# Side-chain changes in a nanobody against a Nostocales PH domain-containing protein

A helical surface that mixes hydrophobic and charged side chains poses a double problem: a binder must cover the former without stranding the latter away from water or a partner. The target, a PH domain-containing protein from Nostocales, presented such a site to a nanobody. All structures and binding outcomes were computed by a structure prediction model, not measured.

Target sequence: MVNEQHHFTSPEQQETEVWIDLMRERLKYLPNKLLAAEIEHYLKTIEENLHNQSLIDNCLYNIQILRLKSQQQPWIKLN

Starting nanobody: QVQLVESGGGMVQPGGSLRLSCAASGFTSLFTLLHWVRRAPGKGPEWVSTIFVKRGLIYYADSVKGRFTISRDNAKNTLYLQMNSLKPEDTALYYCAKSDESDFWDIEDFPYWGQGTQVTVSS

The two are predicted to dock like this:
Amino acid sequence: MVNEQHHFTSPEQQETEVWIDLMRERLKYLPNKLLAAEIEHYLKTIEENLHNQSLIDNCLYNIQILRLKSQQQPWIKLN
Amino acid sequence: QVQLVESGGGMVQPGGSLRLSCAASGFTSLFTLLHWVRRAPGKGPEWVSTIFVKRGLIYYADSVKGRFTISRDNAKNTLYLQMNSLKPEDTALYYCAKSDESDFWDIEDFPYWGQGTQVTVSS
Repeated sequence: MVNEQHHFTSPEQQETEVWIDLMRERLKYLPNKLLAAEIEHYLKTIEENLHNQSLIDNCLYNIQILRLKSQQQPWIKLN
Repeated sequence: QVQLVESGGGMVQPGGSLRLSCAASGFTSLFTLLHWVRRAPGKGPEWVSTIFVKRGLIYYADSVKGRFTISRDNAKNTLYLQMNSLKPEDTALYYCAKSDESDFWDIEDFPYWGQGTQVTVSS
């Protein structure tokens, strides 16, 4: 990447980027890979739209709904 | 340093109301979540409600929608749970908890918990 572009990422956008990276690290260990892929879709949408707060809020809502609707318990899945 | 201290529990008749408070101190970020979780006698933890502290997005368990309201007073760093139309099934030890998304899949894994406040609903 050429560093001759002077774009100013706000502190809030930088914090959001860090949060996305943390979420991605956690998703690597989520056993339900279809769920992880759905969450990754929303993370990518947030990452590409850091200026759009209503879209970010919608993505966060959907991520939380997916999480709360998940009934996956490790002991339920063990053989 | 994160500290969570609940208060406001008590005994109430069915149909009554209570307001729980959680004094929540420590670091917050754009993605900090605060939760109410309850544990009834002999049962595992049951998630009740969540708020994104800074964004204000709010979520409720189906069992409490329309009866409970989560809110936060940013000036006092206090989380509230207004509980209306209380039922005997709401009897539980109510905890506030804090997370920042990374422990999503088991509520017992939230990294920060208060001591709990008892709510008893009986006629």

Numbering ran sequentially along each chain. Each design was compared with the baseline, the best design up to that point.

## Design 1: F31→M and F104→D

Binder F31 (CDR1) lay against target T16, W19 and L60, and F104 (CDR3) against target M23 and R67. Introducing both changes was predicted to lower binding. No reliable pose emerged; losing either aromatic ring could have been responsible.

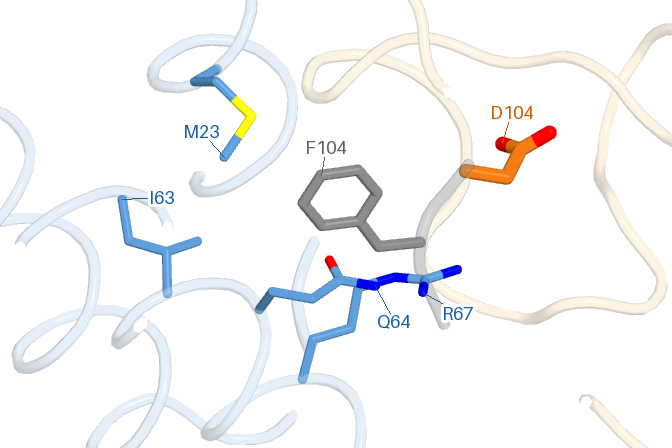
F104→D overlaid on the earlier pose near target M23 and R67, with the old side chain gray, the new one orange and target residues blue. In every panel, a dashed line is a polar contact in that particular model; the text follows the consensus of the predictions, so the two can differ.

## Design 2: E101→D

Binder E101 (CDR3) rested on target W19. Shortening it was flagged as probably tightening binding, and D101 entered the baseline. It kept the same charge and partner, so the contacts did not explain the gain.

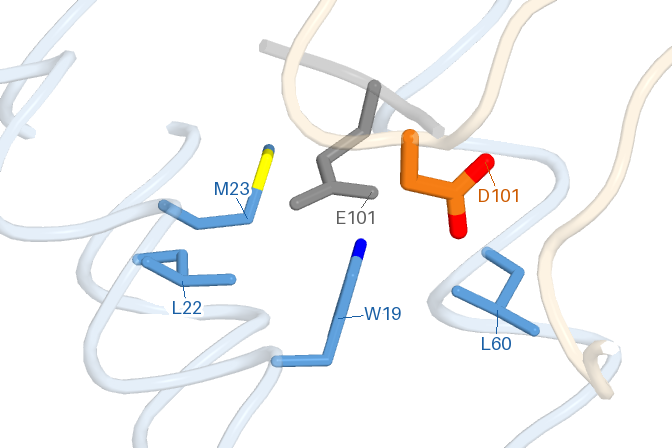
E101→D beside target W19, L22, M23 and L60.

## Design 3: F31→I

Binder F31 touched target E15, T16, W19 and L60. Following the change, the complex showed greatly impaired predicted binding and had no dependable pose. Isoleucine is also hydrophobic, which suggested that this patch needed the reach or flat face of a ring.

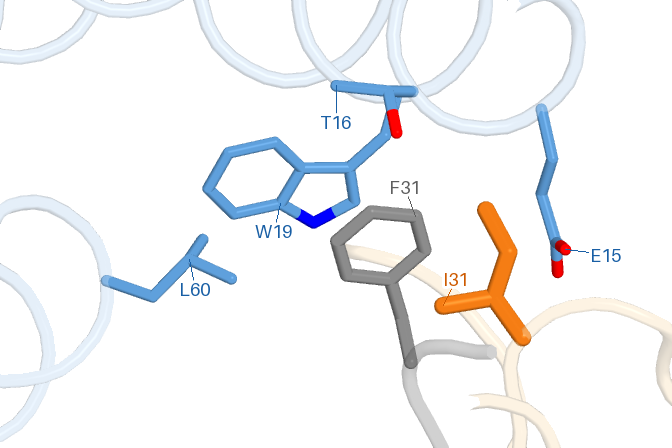
F31→I among target E15, T16, W19 and L60.

## Design 4: D101→P and S102→T

In CDR3, D101 contacted target W19, and S102 shared a backbone hydrogen bond with target R26. The model indicated essentially unaltered binding, and the baseline stood. P101 stayed on W19 and T102 met target W19, L22 and M23. Binder W105 gained target L30 while F104 lost target R67, so gains and losses may have cancelled.

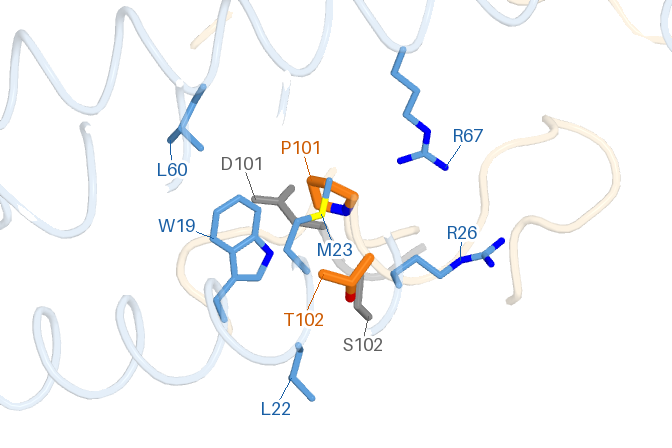
D101→P and S102→T near target W19, L22, M23 and R26.

## Design 5: R55→Y

Binder R55 (CDR2) hydrogen-bonded to target Q53, formed a salt bridge with D57 and leaned on L60. Introducing tyrosine was predicted to lower binding sharply. The variant could not be placed with confidence, plausibly because a neutral ring could not replace the charge pair.

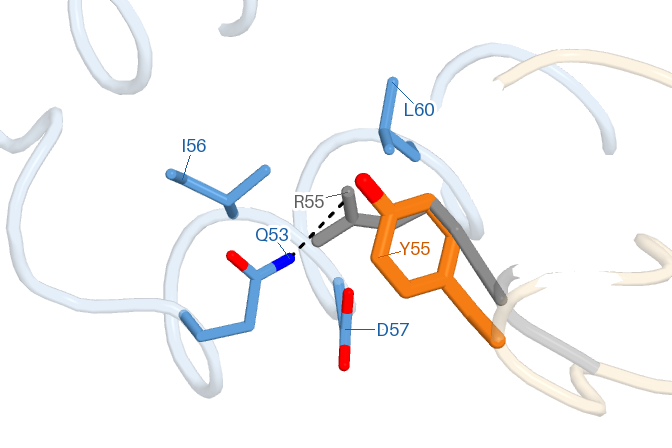
R55→Y beside target Q53, I56, D57 and L60.

## Design 6: I107→G

Binder I107 (CDR3) had no stable target contact. The glycine variant was flagged as probably looser than the baseline. G107 had no stable contact either, but the pose moved, bringing binder P45 to target I76 and binder S102 and D106 to target R26. Added loop flexibility was a possible cause.

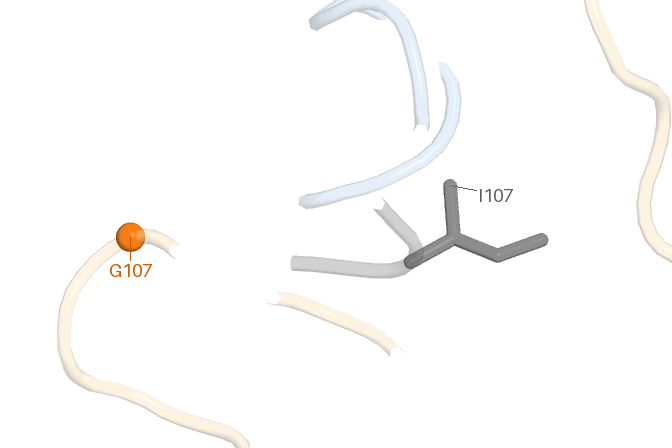
I107→G, with the old binder overlaid on the new pose and no target residue near enough to draw.

## Design 7: S102→T and D109→E

Binder S102 had its backbone hydrogen bond with target R26, whereas D109 (CDR3) lacked a consistent partner. Following both changes, the complex showed improved predicted binding and became the baseline. T102 lay against target W19, L22 and M23, E109 remained unengaged, and binder R55 gained a hydrogen bond to the target Q53 backbone. Threonine's methyl group may have suited that nonpolar patch, although neither change was tested alone and T102 had brought no net gain alongside P101.

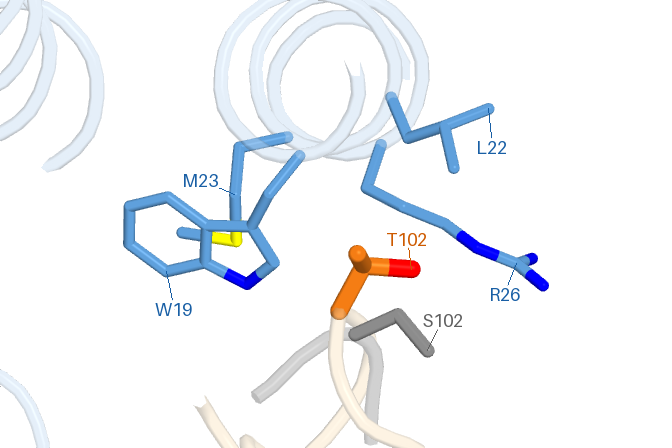
S102→T near target W19, L22, M23 and R26.

## Design 8: L33→I and D103→E

Binder L33 (CDR1) grazed target Q64, and D103 (CDR3) formed a salt bridge with target R26. The model returned severely impaired binding. In a shifted pose, I33 only brushed target Q64 and R67, E103 lost the bridge, and T102 left target W19. Isoleucine's branching near the backbone may have disturbed the binder's seating, but the two changes were not separated.

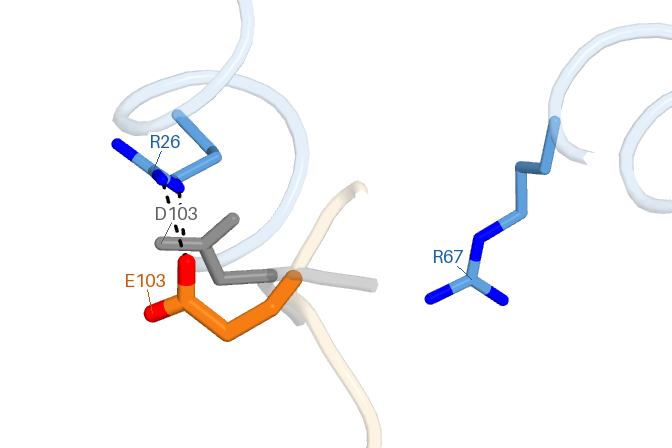
D103→E beside target R26 and R67.

## Design 9: L57→N and E108→K

Binder L57 (CDR2) rested on target D57 and L60; E108 (CDR3) had no lasting contact. Introducing the pair was predicted to lower binding substantially. N57 hydrogen-bonded to target D57 but left L60, and K108 reached target L78. Binder R55 lost its bond to the target Q53 backbone, and T102 lost target W19. Either reduced hydrophobic cover or the charge reversal could have been the cause.

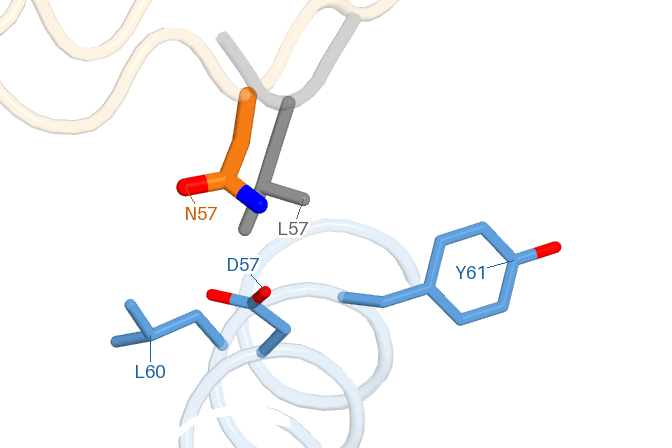
Binder L57→N near target D57, L60 and Y61.

## Design 10: Y59→L and D103→E

Binder Y59 (CDR2) contacted target Y61, Q64 and L68, while D103 paired with target R26. This design was flagged as probably tighter, and both changes were carried forward. L59 met target Y61, Q64 and I65, and binder L57 also reached Y61. E103 kept the salt bridge and added a backbone hydrogen bond with target R67. The smaller leucine may have let CDR2 settle closer, though either change could have helped. The tolerance of E103 here pointed to L33→I as the likelier liability in design 8.

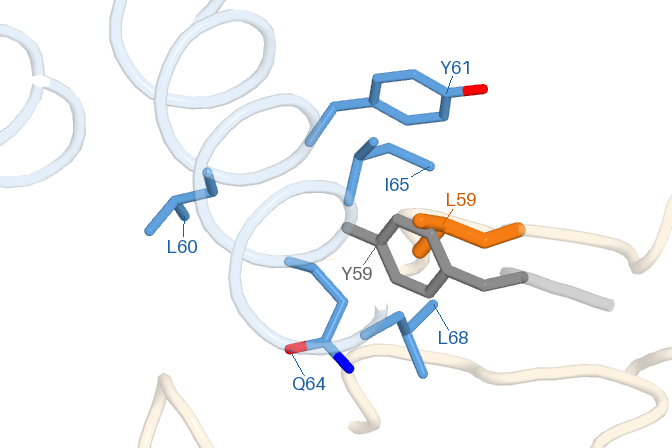
Y59→L among target Y61, Q64, I65 and L68.

## Design 11: L33→N and E103→Q

Binder L33 skimmed target Q64 and R67, and E103 engaged target R26 and R67. Following these changes, the complex showed much weaker predicted binding, with no trustworthy pose. Glutamine could not form the salt bridge, and asparagine may have removed hydrophobic support within the binder.

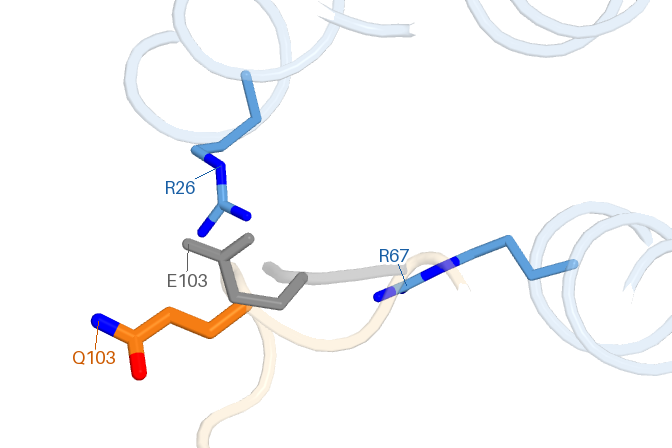
E103→Q beside target R26 and R67.

## Design 12: R55→N and L59→M

Binder R55 engaged target Q53, I56, D57 and L60, while L59 touched target Y61, Q64 and I65. Model output indicated heavily impaired binding. No pose was reliable; the lost positive charge was the likelier cause, given design 5, but methionine could have contributed.

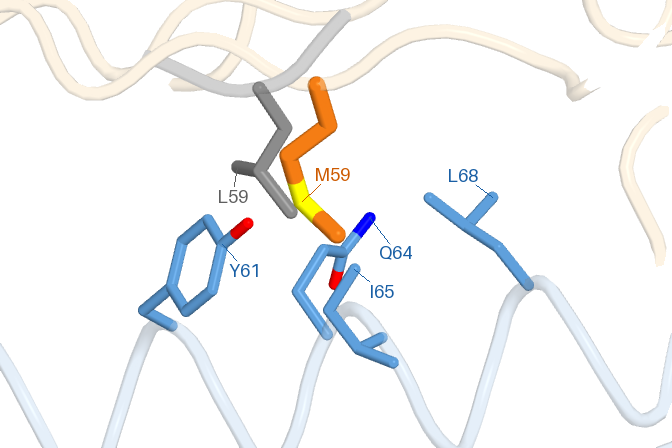
L59→M near target Y61, Q64, I65 and L68.

## Design 13: D101→S and T102→V

Binder D101 had backbone hydrogen bonds with target W19 and R67, and T102 touched target L22 and M23. Introducing serine and valine was predicted to lower binding. S101 hydrogen-bonded to W19, and V102 covered W19, L22 and M23. However, binder E103 lost target R26 and F104 lost target R67, suggesting a cost to neighboring loop contacts.

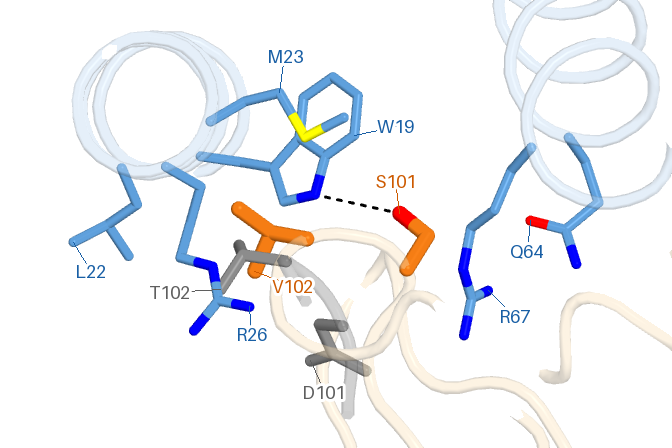
D101→S and T102→V near target W19, L22, M23, R26 and R67.

## Design 14: R55→K and F104→T

Binder R55 held its contacts around target D57, and F104 now lay among target M23, R26, L27, L30, I39 and R67. The pair was flagged as probably looser than the baseline. K55 retained the salt bridge but lost target I56 and the Q53 backbone bond. T104 made only a backbone hydrogen bond with target R67, and E103 lost target R26. Threonine was probably too small for the ring's site, though lysine may have shared the blame.

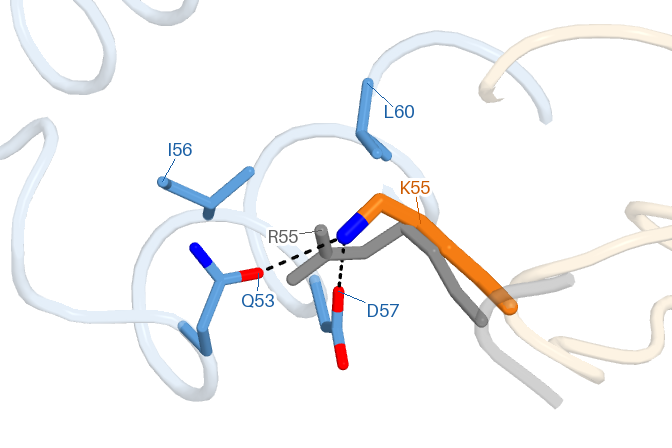
R55→K beside target Q53, I56, D57 and L60.

## Design 15: L30→Y and R55→K

Binder L30 (CDR1) lay on target E12 and E15, with a backbone hydrogen bond to the latter; R55 engaged target Q53, I56, D57 and L60. Following both changes, predicted binding fell steeply. Y30 traded its E15 hydrogen bond for one to Q53, while K55 retained only target D57. Positive charge alone apparently did not reproduce arginine's network, and the bulkier tyrosine may have competed for Q53.

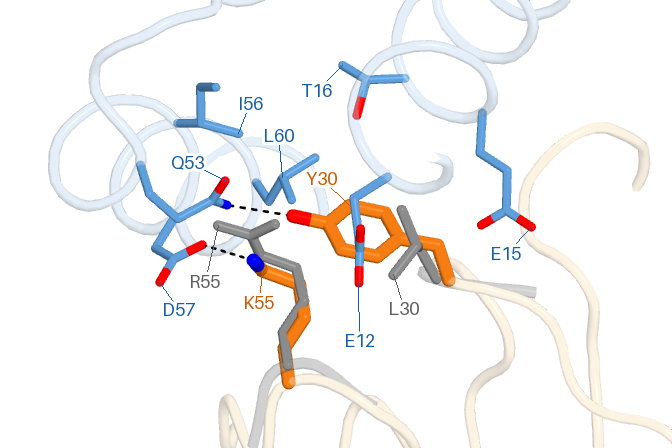
Binder L30→Y and R55→K near target E12, E15, Q53 and D57.

## Design 16: R55→Q and F104→D

Binder R55 bridged to target D57, and F104 occupied the patch around target M23, L27 and I39. The model reported greatly impaired binding. Q55 touched only target L60, and D104 scarcely reached target R67. Losing a salt bridge and broad hydrophobic contact together probably explained the drop.

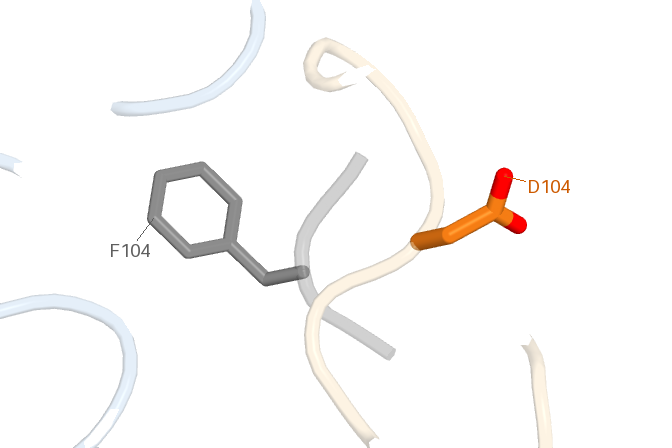
F104→D, with the old binder overlaid on the new pose and no target residue within drawing range.

## The final design and the target's preferences

Design 10 was the best overall, carrying Y59→L, E101→D, S102→T, D103→E and D109→E. It was predicted to bind far better than the starting nanobody, with moderate confidence in its interface.

Final sequence: QVQLVESGGGMVQPGGSLRLSCAASGFTSLFTLLHWVRRAPGKGPEWVSTIFVKRGLILYADSVKGRFTISRDNAKNTLYLQMNSLKPEDTALYYCAKSDDTEFWDIEEFPYWGQGTQVTVSS

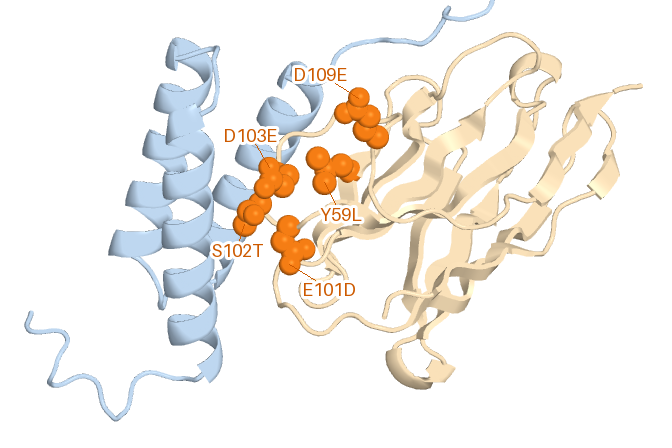
The final complex, with the target pale blue, the binder pale orange and side chains differing from the start as orange spheres.

The predictions favored an aromatic ring at binder position 31, against target T16, W19 and L60, and arginine at 55, against target Q53 and D57. Single changes supported both. Paired changes, less decisively, favored phenylalanine at binder 104 in the hydrophobic patch around target M23, leucines at 57 and 59 beside target Y61, threonine at 102 on target L22 and M23, and an acid at 103 facing target R26. At binder 101, aspartate was preferred to glutamate.

The predictions argued against removing either ring, replacing binder R55 even with lysine, or trading hydrophobic contact for a lone hydrogen bond. They also advised caution at binder L33 and I107, which made little or no target contact but may have held the binding loops in shape.